Side-chain edits in a minibinder for ribonuclease VapC

The target, ribonuclease VapC: MGLIVDTSIIIALERGKISTKAWSNYDQAYINPIVLTELLIGIDRVKDENKRGQCLTFIEYVKSLFTLLPFGIEEAYVYAKIIDNLYKERITIGVHDLLIAATAITYNYPILTLNTKDFKRIPELEVLTVPLKD

The starting minibinder, 91 residues long: SMKEKIEEKKDQLKSMLYKIMIEMKNNEKAIKEKVGKLKAQGNKDYIYYDALLQEAKRLFDEGTDAFVDNNYERLLKLYEEDKALYKEVFG

Predicted complex (target, then binder):
Amino acid sequence: MGLIVDTSIIIALERGKISTKAWSNYDQAYINPIVLTELLIGIDRVKDENKRGQCLTFIEYVKSLFTLLPFGIEEAYVYAKIIDNLYKERITIGVHDLLIAATAITYNYPILTLNTKDFKRIPELEVLTVPLKD
Amino acid sequence: SMKEKIEEKKDQLKSMLYKIMIEMKNNEKAIKEKVGKLKAQGNKDYIYYDALLQEAKRLFDEGTDAFVDNNYERLLKLYEEDKALYKEVFG
Repeated sequence: MGLIVDTSIIIALERGKISTKAWSNYDQAYINPIVLTELLIGIDRVKDENKRGQCLTFIEYVKSLFTLLPFGIEEAYVYAKIIDNLYKERITIGVHDLLIAATAITYNYPILTLNTKDFKRIPELEVLTVPLKD
Repeated sequence: SMKEKIEEKKDQLKSMLYKIMIEMKNNEKAIKEKVGKLKAQGNKDYIYYDALLQEAKRLFDEGTDAFVDNNYERLLKLYEEDKALYKEVFG
């Protein structure tokens, strides 16, 4: 039983607001390249070497927790269908979220996210979330 | 400033703690791989090492609790237990 995790969950993990127990009942947790991209954006602009090193070490931690699912031809077909459906419904959702959703739908996995409002507007997508630590 | 120096030390500590968590997770993966190989060979020793795998999973899970709670003394103790467990499996 597999699970796709979006960037909002990983940021919450980084901030100590959740733990990996949030998905411990799943056999495998996955990310796609868009999630990894979002985590990498901005690291090169961090000037403090200690902070940049900490950021890179966190990326290694993420890579130890999750399996990367490639974004290939099957995901492209699914993404095109999502776009067409949202256009017909006049719904606007960010491109990165839609690319992550396309991966989740392709594998028929639920997505774990803190941004449930946008993801729930995508047909055929099972959306899960977790409470944050106070 | 003093505030900047404190933040630098926090960043260094956080990086060290992530490295501990990475090592513990990698140890779990290595044990899981050994269990899988023994099972594929029909070697019943996999039953023993599967029990050790469950212990490795518990140590990592408790480690994540300690990490989130900023309880680094507990995390370091769990890390020592994890290293001892790894040595039990691989020598």

The site on VapC is largely helical. The binder's first helix runs along target residues Asn50, Lys51, Gln54, Thr57, Phe58, Glu60, Tyr61 and Ser64, with the target's loop residue Asp48 at one end. Its second helix meets the target's Ser19, Thr20, Lys21, Tyr61, Leu65 and Lys133.

All structures and outcomes here come from computation, not from laboratory measurement. Each candidate is made by editing the current lead, which at first is the starting binder.

Could threonine in place of Ser15 weaken the interaction with the target?

Prediction: Unlikely; it is expected to strengthen it. Serine, on the first helix, only grazes the target's Gly53, Gln54 and Thr57, whereas threonine rests against Thr57. Its extra methyl group probably improves the fit, although binder Glu8 loses a hydrogen bond to target Asn50 and binder Lys19 leaves target Thr57. This candidate becomes the current lead.

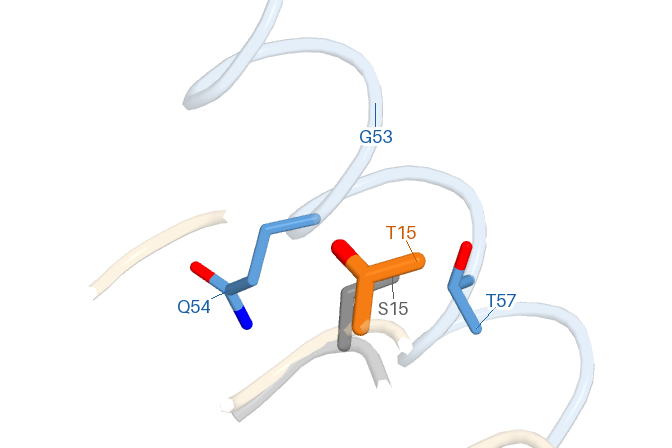
Threonine (orange) in place of Ser15 (gray), with target Gly53, Gln54 and Thr57 in blue. Each close-up shows one of several predicted models, with close polar atoms joined by dashes; the text goes by what most predictions agree on, which may be fewer bonds.

Does phenylalanine in place of Ile22 improve binding?

Prediction: No, computed binding is far worse. Isoleucine, on the first helix, lies against the target's Glu60 and Tyr61. The rigid ring may be too bulky there, but the candidate has no reliable bound structure to confirm this.

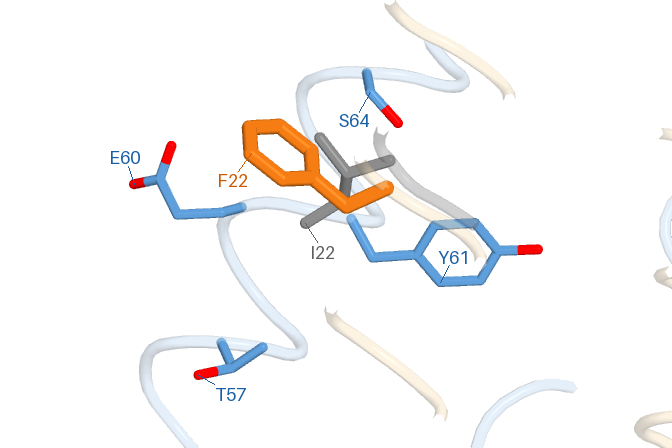
Phenylalanine in place of Ile22, with target Thr57, Glu60, Tyr61 and Ser64.

With leucine in place of Glu8 and isoleucine in place of Asp11, is binding tightened or loosened?

Prediction: Greatly tightened, as modelled. Both acids sit early in the first helix, near the target's negatively charged Asp48. Leucine now leans on target Asn50, while isoleucine keeps the contacts with target Asn50 and Lys51 and adds Gln54, to which its backbone also hydrogen bonds. Less repulsion and better packing probably contribute, but the credit cannot be divided between the edits. Both enter the current lead.

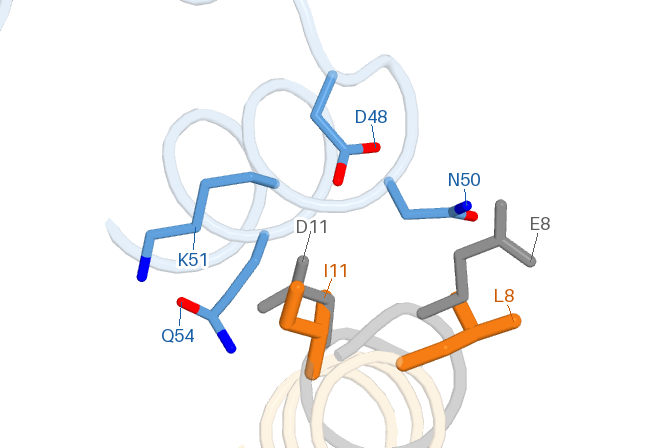
Leucine in place of Glu8 and isoleucine in place of Asp11, with target Asp48, Asn50, Lys51 and Gln54.

If valine were put in place of Leu8, would the binder lose its grip?

Prediction: No, its modelled grip stays about the same. The shorter valine hardly reaches target Asn50, which suggests that leucine's contact there matters little. The current lead keeps Leu8.

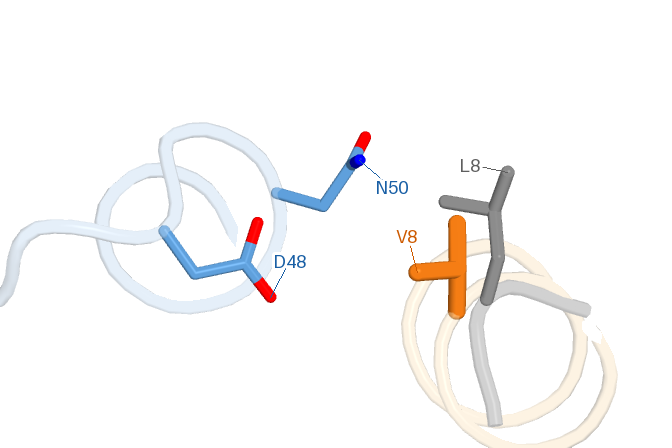
Valine in place of Leu8, with target Asp48 and Asn50.

Good or bad for binding: leucine in place of Phe60?

Prediction: Very bad for computed binding. From the second helix, phenylalanine nestles against the target's Thr20, Tyr61 and Leu65. Leucine makes no lasting contact, and binder Thr64 also comes away from target Thr20. The patch seems to need the ring's breadth as well as its nonpolar character.

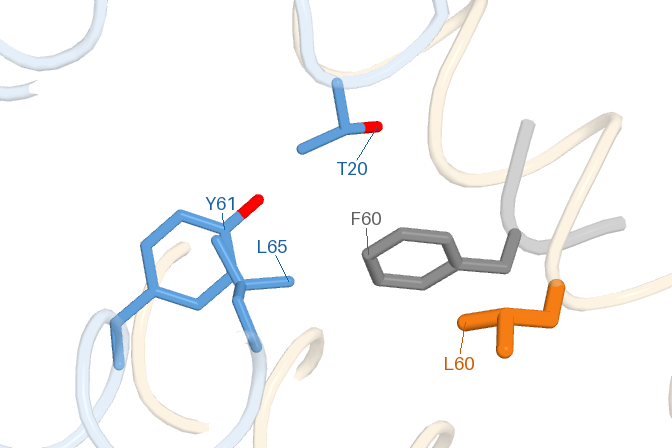
Leucine in place of Phe60, with target Thr20, Tyr61 and Leu65.

How does glutamate in place of Ile11 change binding?

Prediction: It severely erodes predicted binding. Isoleucine sits against the target's Asn50, Lys51 and Gln54; with glutamate, the binder cannot be placed with confidence. A plausible cause is the return of negative charge near target Asp48.

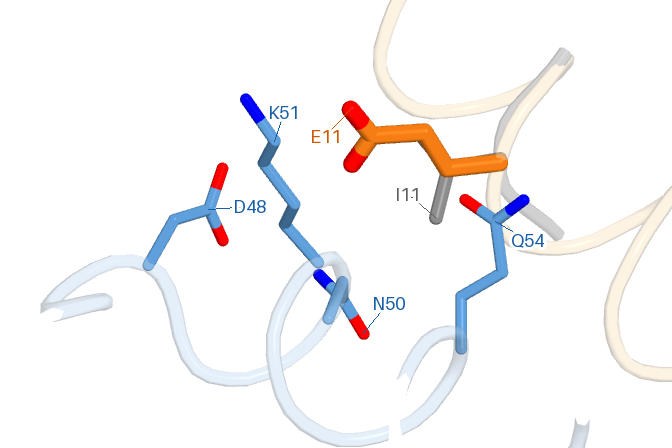
Glutamate in place of Ile11, with target Asp48, Asn50, Lys51 and Gln54.

Could aspartate in place of Ile11, together with serine in place of Asp61, weaken the interaction?

Prediction: Yes, it is expected to weaken it greatly. Aspartate still meets target Asn50 and Lys51, but gives up Gln54 and brings a like charge close to target Asp48. On the second helix, Ser61 only brushes target Lys21, as Asp61 does in the current lead. The contacts point to position 11, though either edit could contribute.

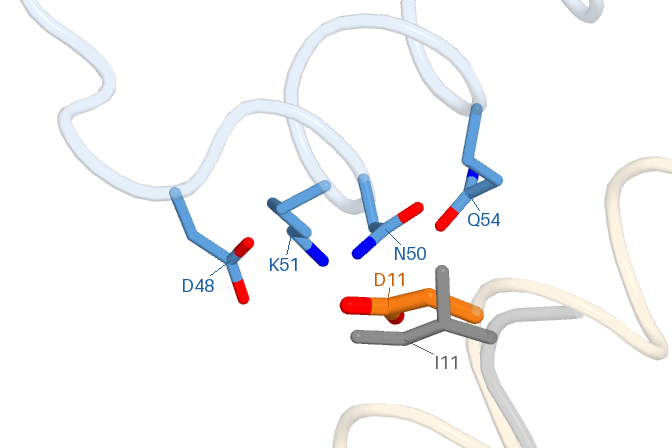
Aspartate in place of Ile11, with target Asp48, Asn50, Lys51 and Gln54.

Does alanine in place of Asp61 improve binding?

Prediction: No, predicted binding is much worse, and no dependable complex emerges. Asp61 has only a glancing contact with target Lys21, so the contacts do not explain the loss.

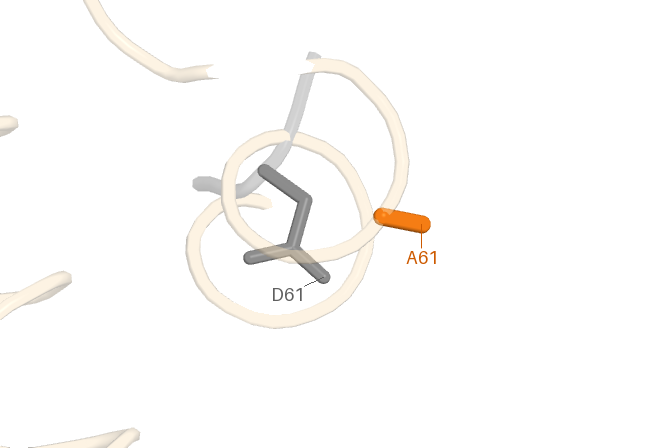
Alanine in place of Asp61, with the old binder laid onto the new pose and no target residue near enough to draw.

With phenylalanine in place of Lys10 and leucine in place of Phe60, is binding tightened or loosened?

Prediction: Much loosened, as modelled. Either residue at position 10, on the first helix, merely skims target Gln54. Leu60 again forfeits the contacts with target Thr20, Tyr61 and Leu65, and binder Ile11 and Lys29 lose their hydrogen bonds to the target. Leucine alone already causes a large loss, so the effect of Phe10 is unclear.

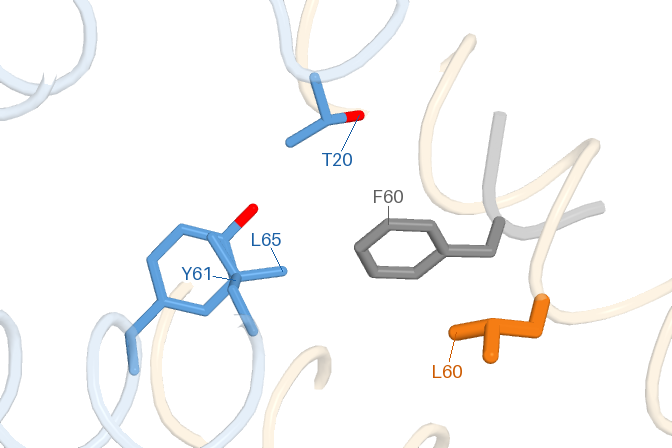
Leucine in place of Phe60, with target Thr20, Tyr61 and Leu65.

If tyrosine were put in place of Lys25, would the binder lose its grip?

Prediction: Yes, its computed grip loosens sharply. Lysine, on the first helix, lies along target Ser64. A broad ring may fit less easily than a flexible chain, but how this candidate would sit on the target is uncertain.

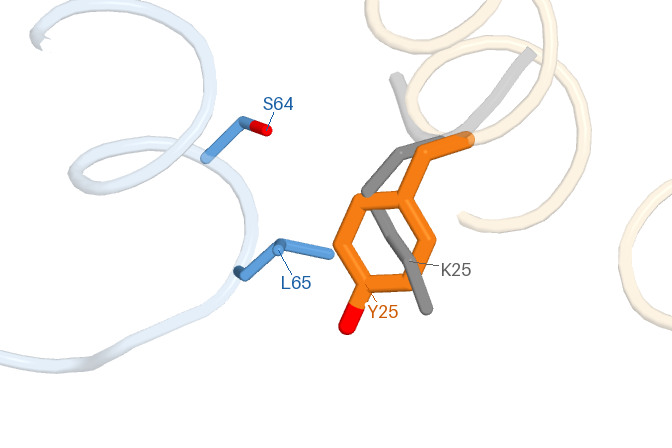
Tyrosine in place of Lys25, with target Ser64 and Leu65.

Good or bad for binding: methionine in place of Ile22 plus alanine in place of Lys25?

Prediction: Very bad for modelled binding. Methionine preserves the contacts with target Glu60 and Tyr61, but alanine scarcely reaches target Ser64 or Leu65. Binder Lys14 also loses a hydrogen bond to the backbone of target Glu14. Shortening residue 25 may be costly, though neither edit is tested alone.

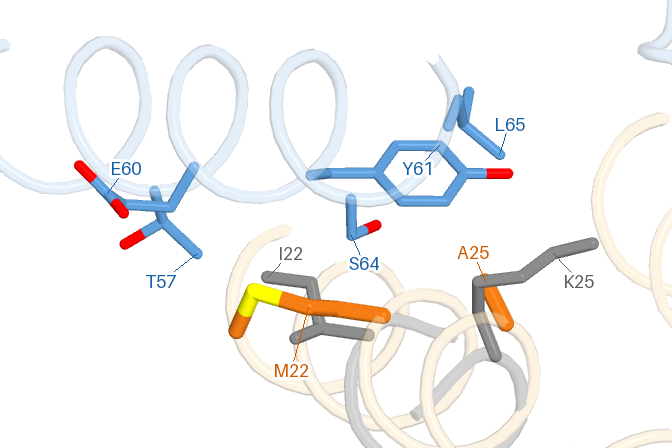
Methionine in place of Ile22 and alanine in place of Lys25, with target Glu60, Tyr61, Ser64 and Leu65.

How do glutamate in place of Leu8 and glycine in place of Ile22 change binding?

Prediction: They erode computed binding heavily. Glutamate trades packing against target Asn50 for a hydrogen bond to it. Glycine loses isoleucine's hold on target Glu60 and Tyr61, and it generally destabilizes helices. That makes it a likely culprit, but the two effects are not separated.

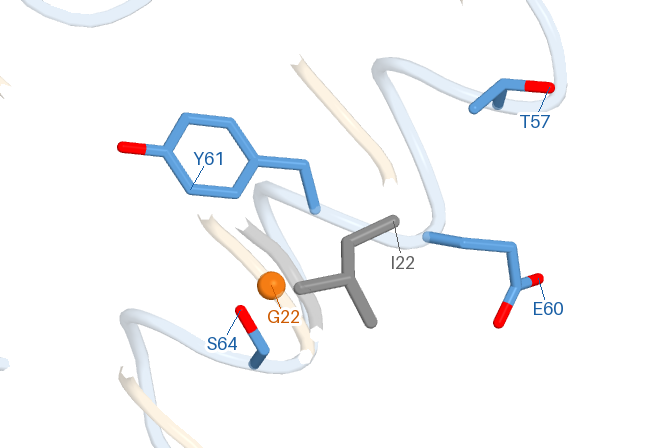
Glycine in place of Ile22, with target Thr57, Glu60, Tyr61 and Ser64.

Could histidine in place of Lys25 weaken the interaction?

Prediction: Yes, it is expected to weaken it. Histidine keeps the contact with target Ser64, hydrogen bonds to its backbone and also reaches target Leu65. These added contacts leave the decline unexplained.

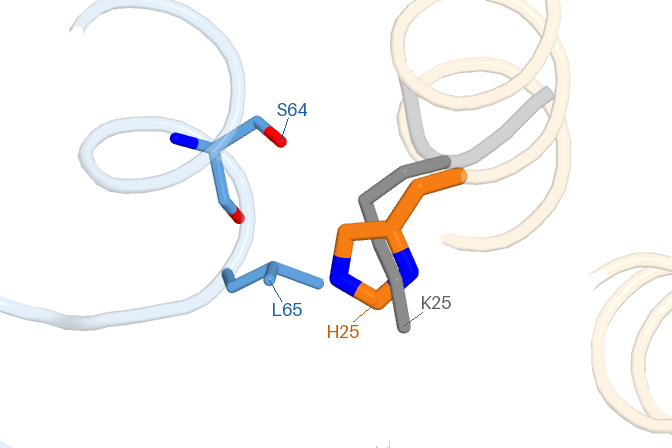
Histidine in place of Lys25, with target Ser64 and Leu65.

Does tyrosine in place of Ile22 improve binding?

Prediction: No, modelled binding is far worse. Tyrosine retains target Glu60 and Tyr61 and adds Thr57, but binder Tyr18, a helical turn away, shifts off target Tyr61. Binder Lys14 also loses its hydrogen bond to target Glu14. A large ring here seems to disturb the neighbouring fit.

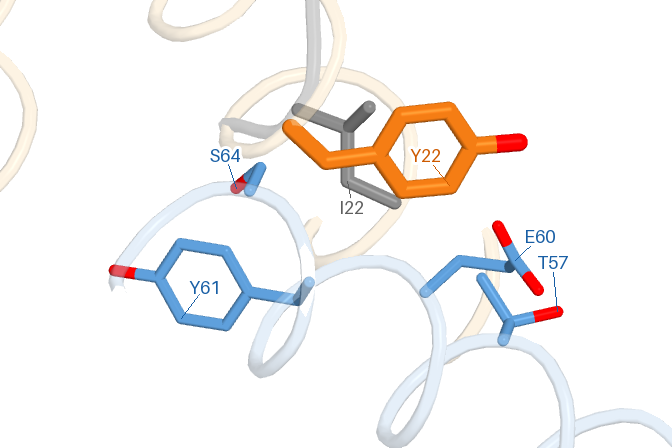
Tyrosine in place of Ile22, with target Thr57, Glu60, Tyr61 and Ser64.

With serine in place of Asp69, is binding tightened or loosened?

Prediction: Seemingly neither, as computed. Aspartate, on the second helix, forms a salt bridge with target Lys133, whereas serine has no persistent partner. The bridge appears dispensable, and the current lead stays as it is.

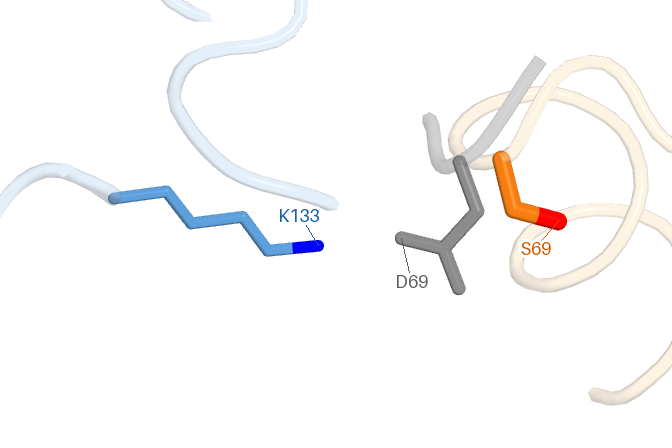
Serine in place of Asp69, with target Lys133.

If phenylalanine were put in place of Tyr18, would the binder lose its grip?

Prediction: No, its predicted grip tightens. Both rings lie against target Gln54, Phe58 and Tyr61. Elsewhere, binder Lys14 gains packing and a salt bridge with target Glu14, and binder Thr64 gains a hydrogen bond to target Thr20. Removing the hydroxyl may suit this aromatic patch and let the helices settle. This candidate becomes the current lead.

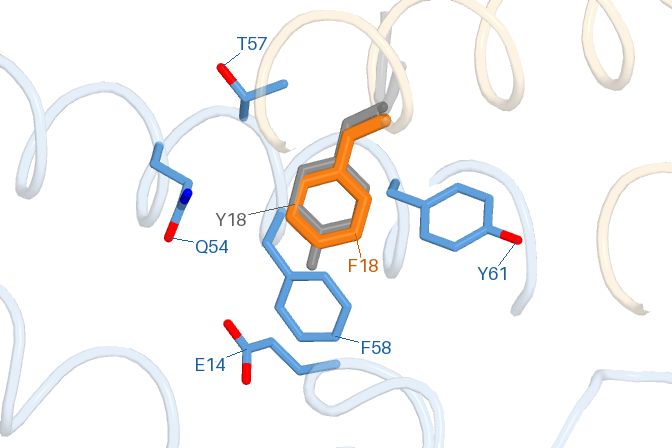
Phenylalanine in place of Tyr18, with target Glu14, Gln54, Thr57, Phe58 and Tyr61.

The best design overall carries Leu8, Ile11, Thr15 and Phe18, and is predicted to bind far better than the starting binder: SMKEKIELKKIQLKTMLFKIMIEMKNNEKAIKEKVGKLKAQGNKDYIYYDALLQEAKRLFDEGTDAFVDNNYERLLKLYEEDKALYKEVFG

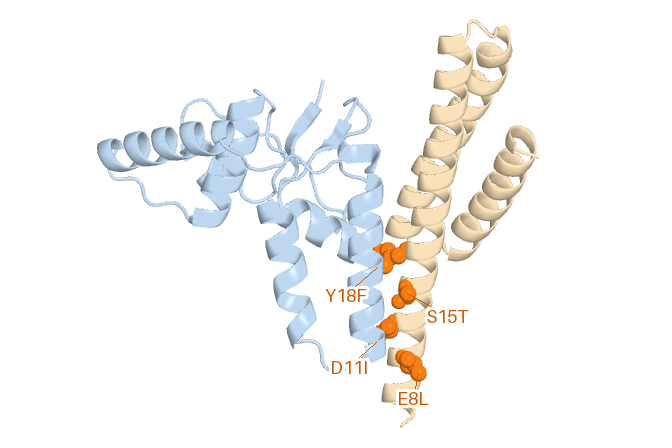
The final complex, with the target pale blue, the binder pale orange and the side chains that differ from the start as orange spheres.

The predictions favor nonpolar side chains around the target's Tyr61. Phenylalanine does better than tyrosine at binder position 18 and far better than leucine at 60. Position 22 favors isoleucine: aromatic rings fare badly, as do methionine and glycine, though these two appear only alongside other edits. Near the target's Asp48, Asn50 and Gln54, the preference is for isoleucine at binder position 11 and leucine or valine at 8, with threonine at 15 meeting target Thr57.

The predictions also favor keeping the binder's Lys25 and Asp61, for reasons the contacts do not fully reveal, while its Asp69 can give way to serine. They argue against acids near target Asp48, rings at binder positions 22 and 25, and assuming that more contacts make a better design.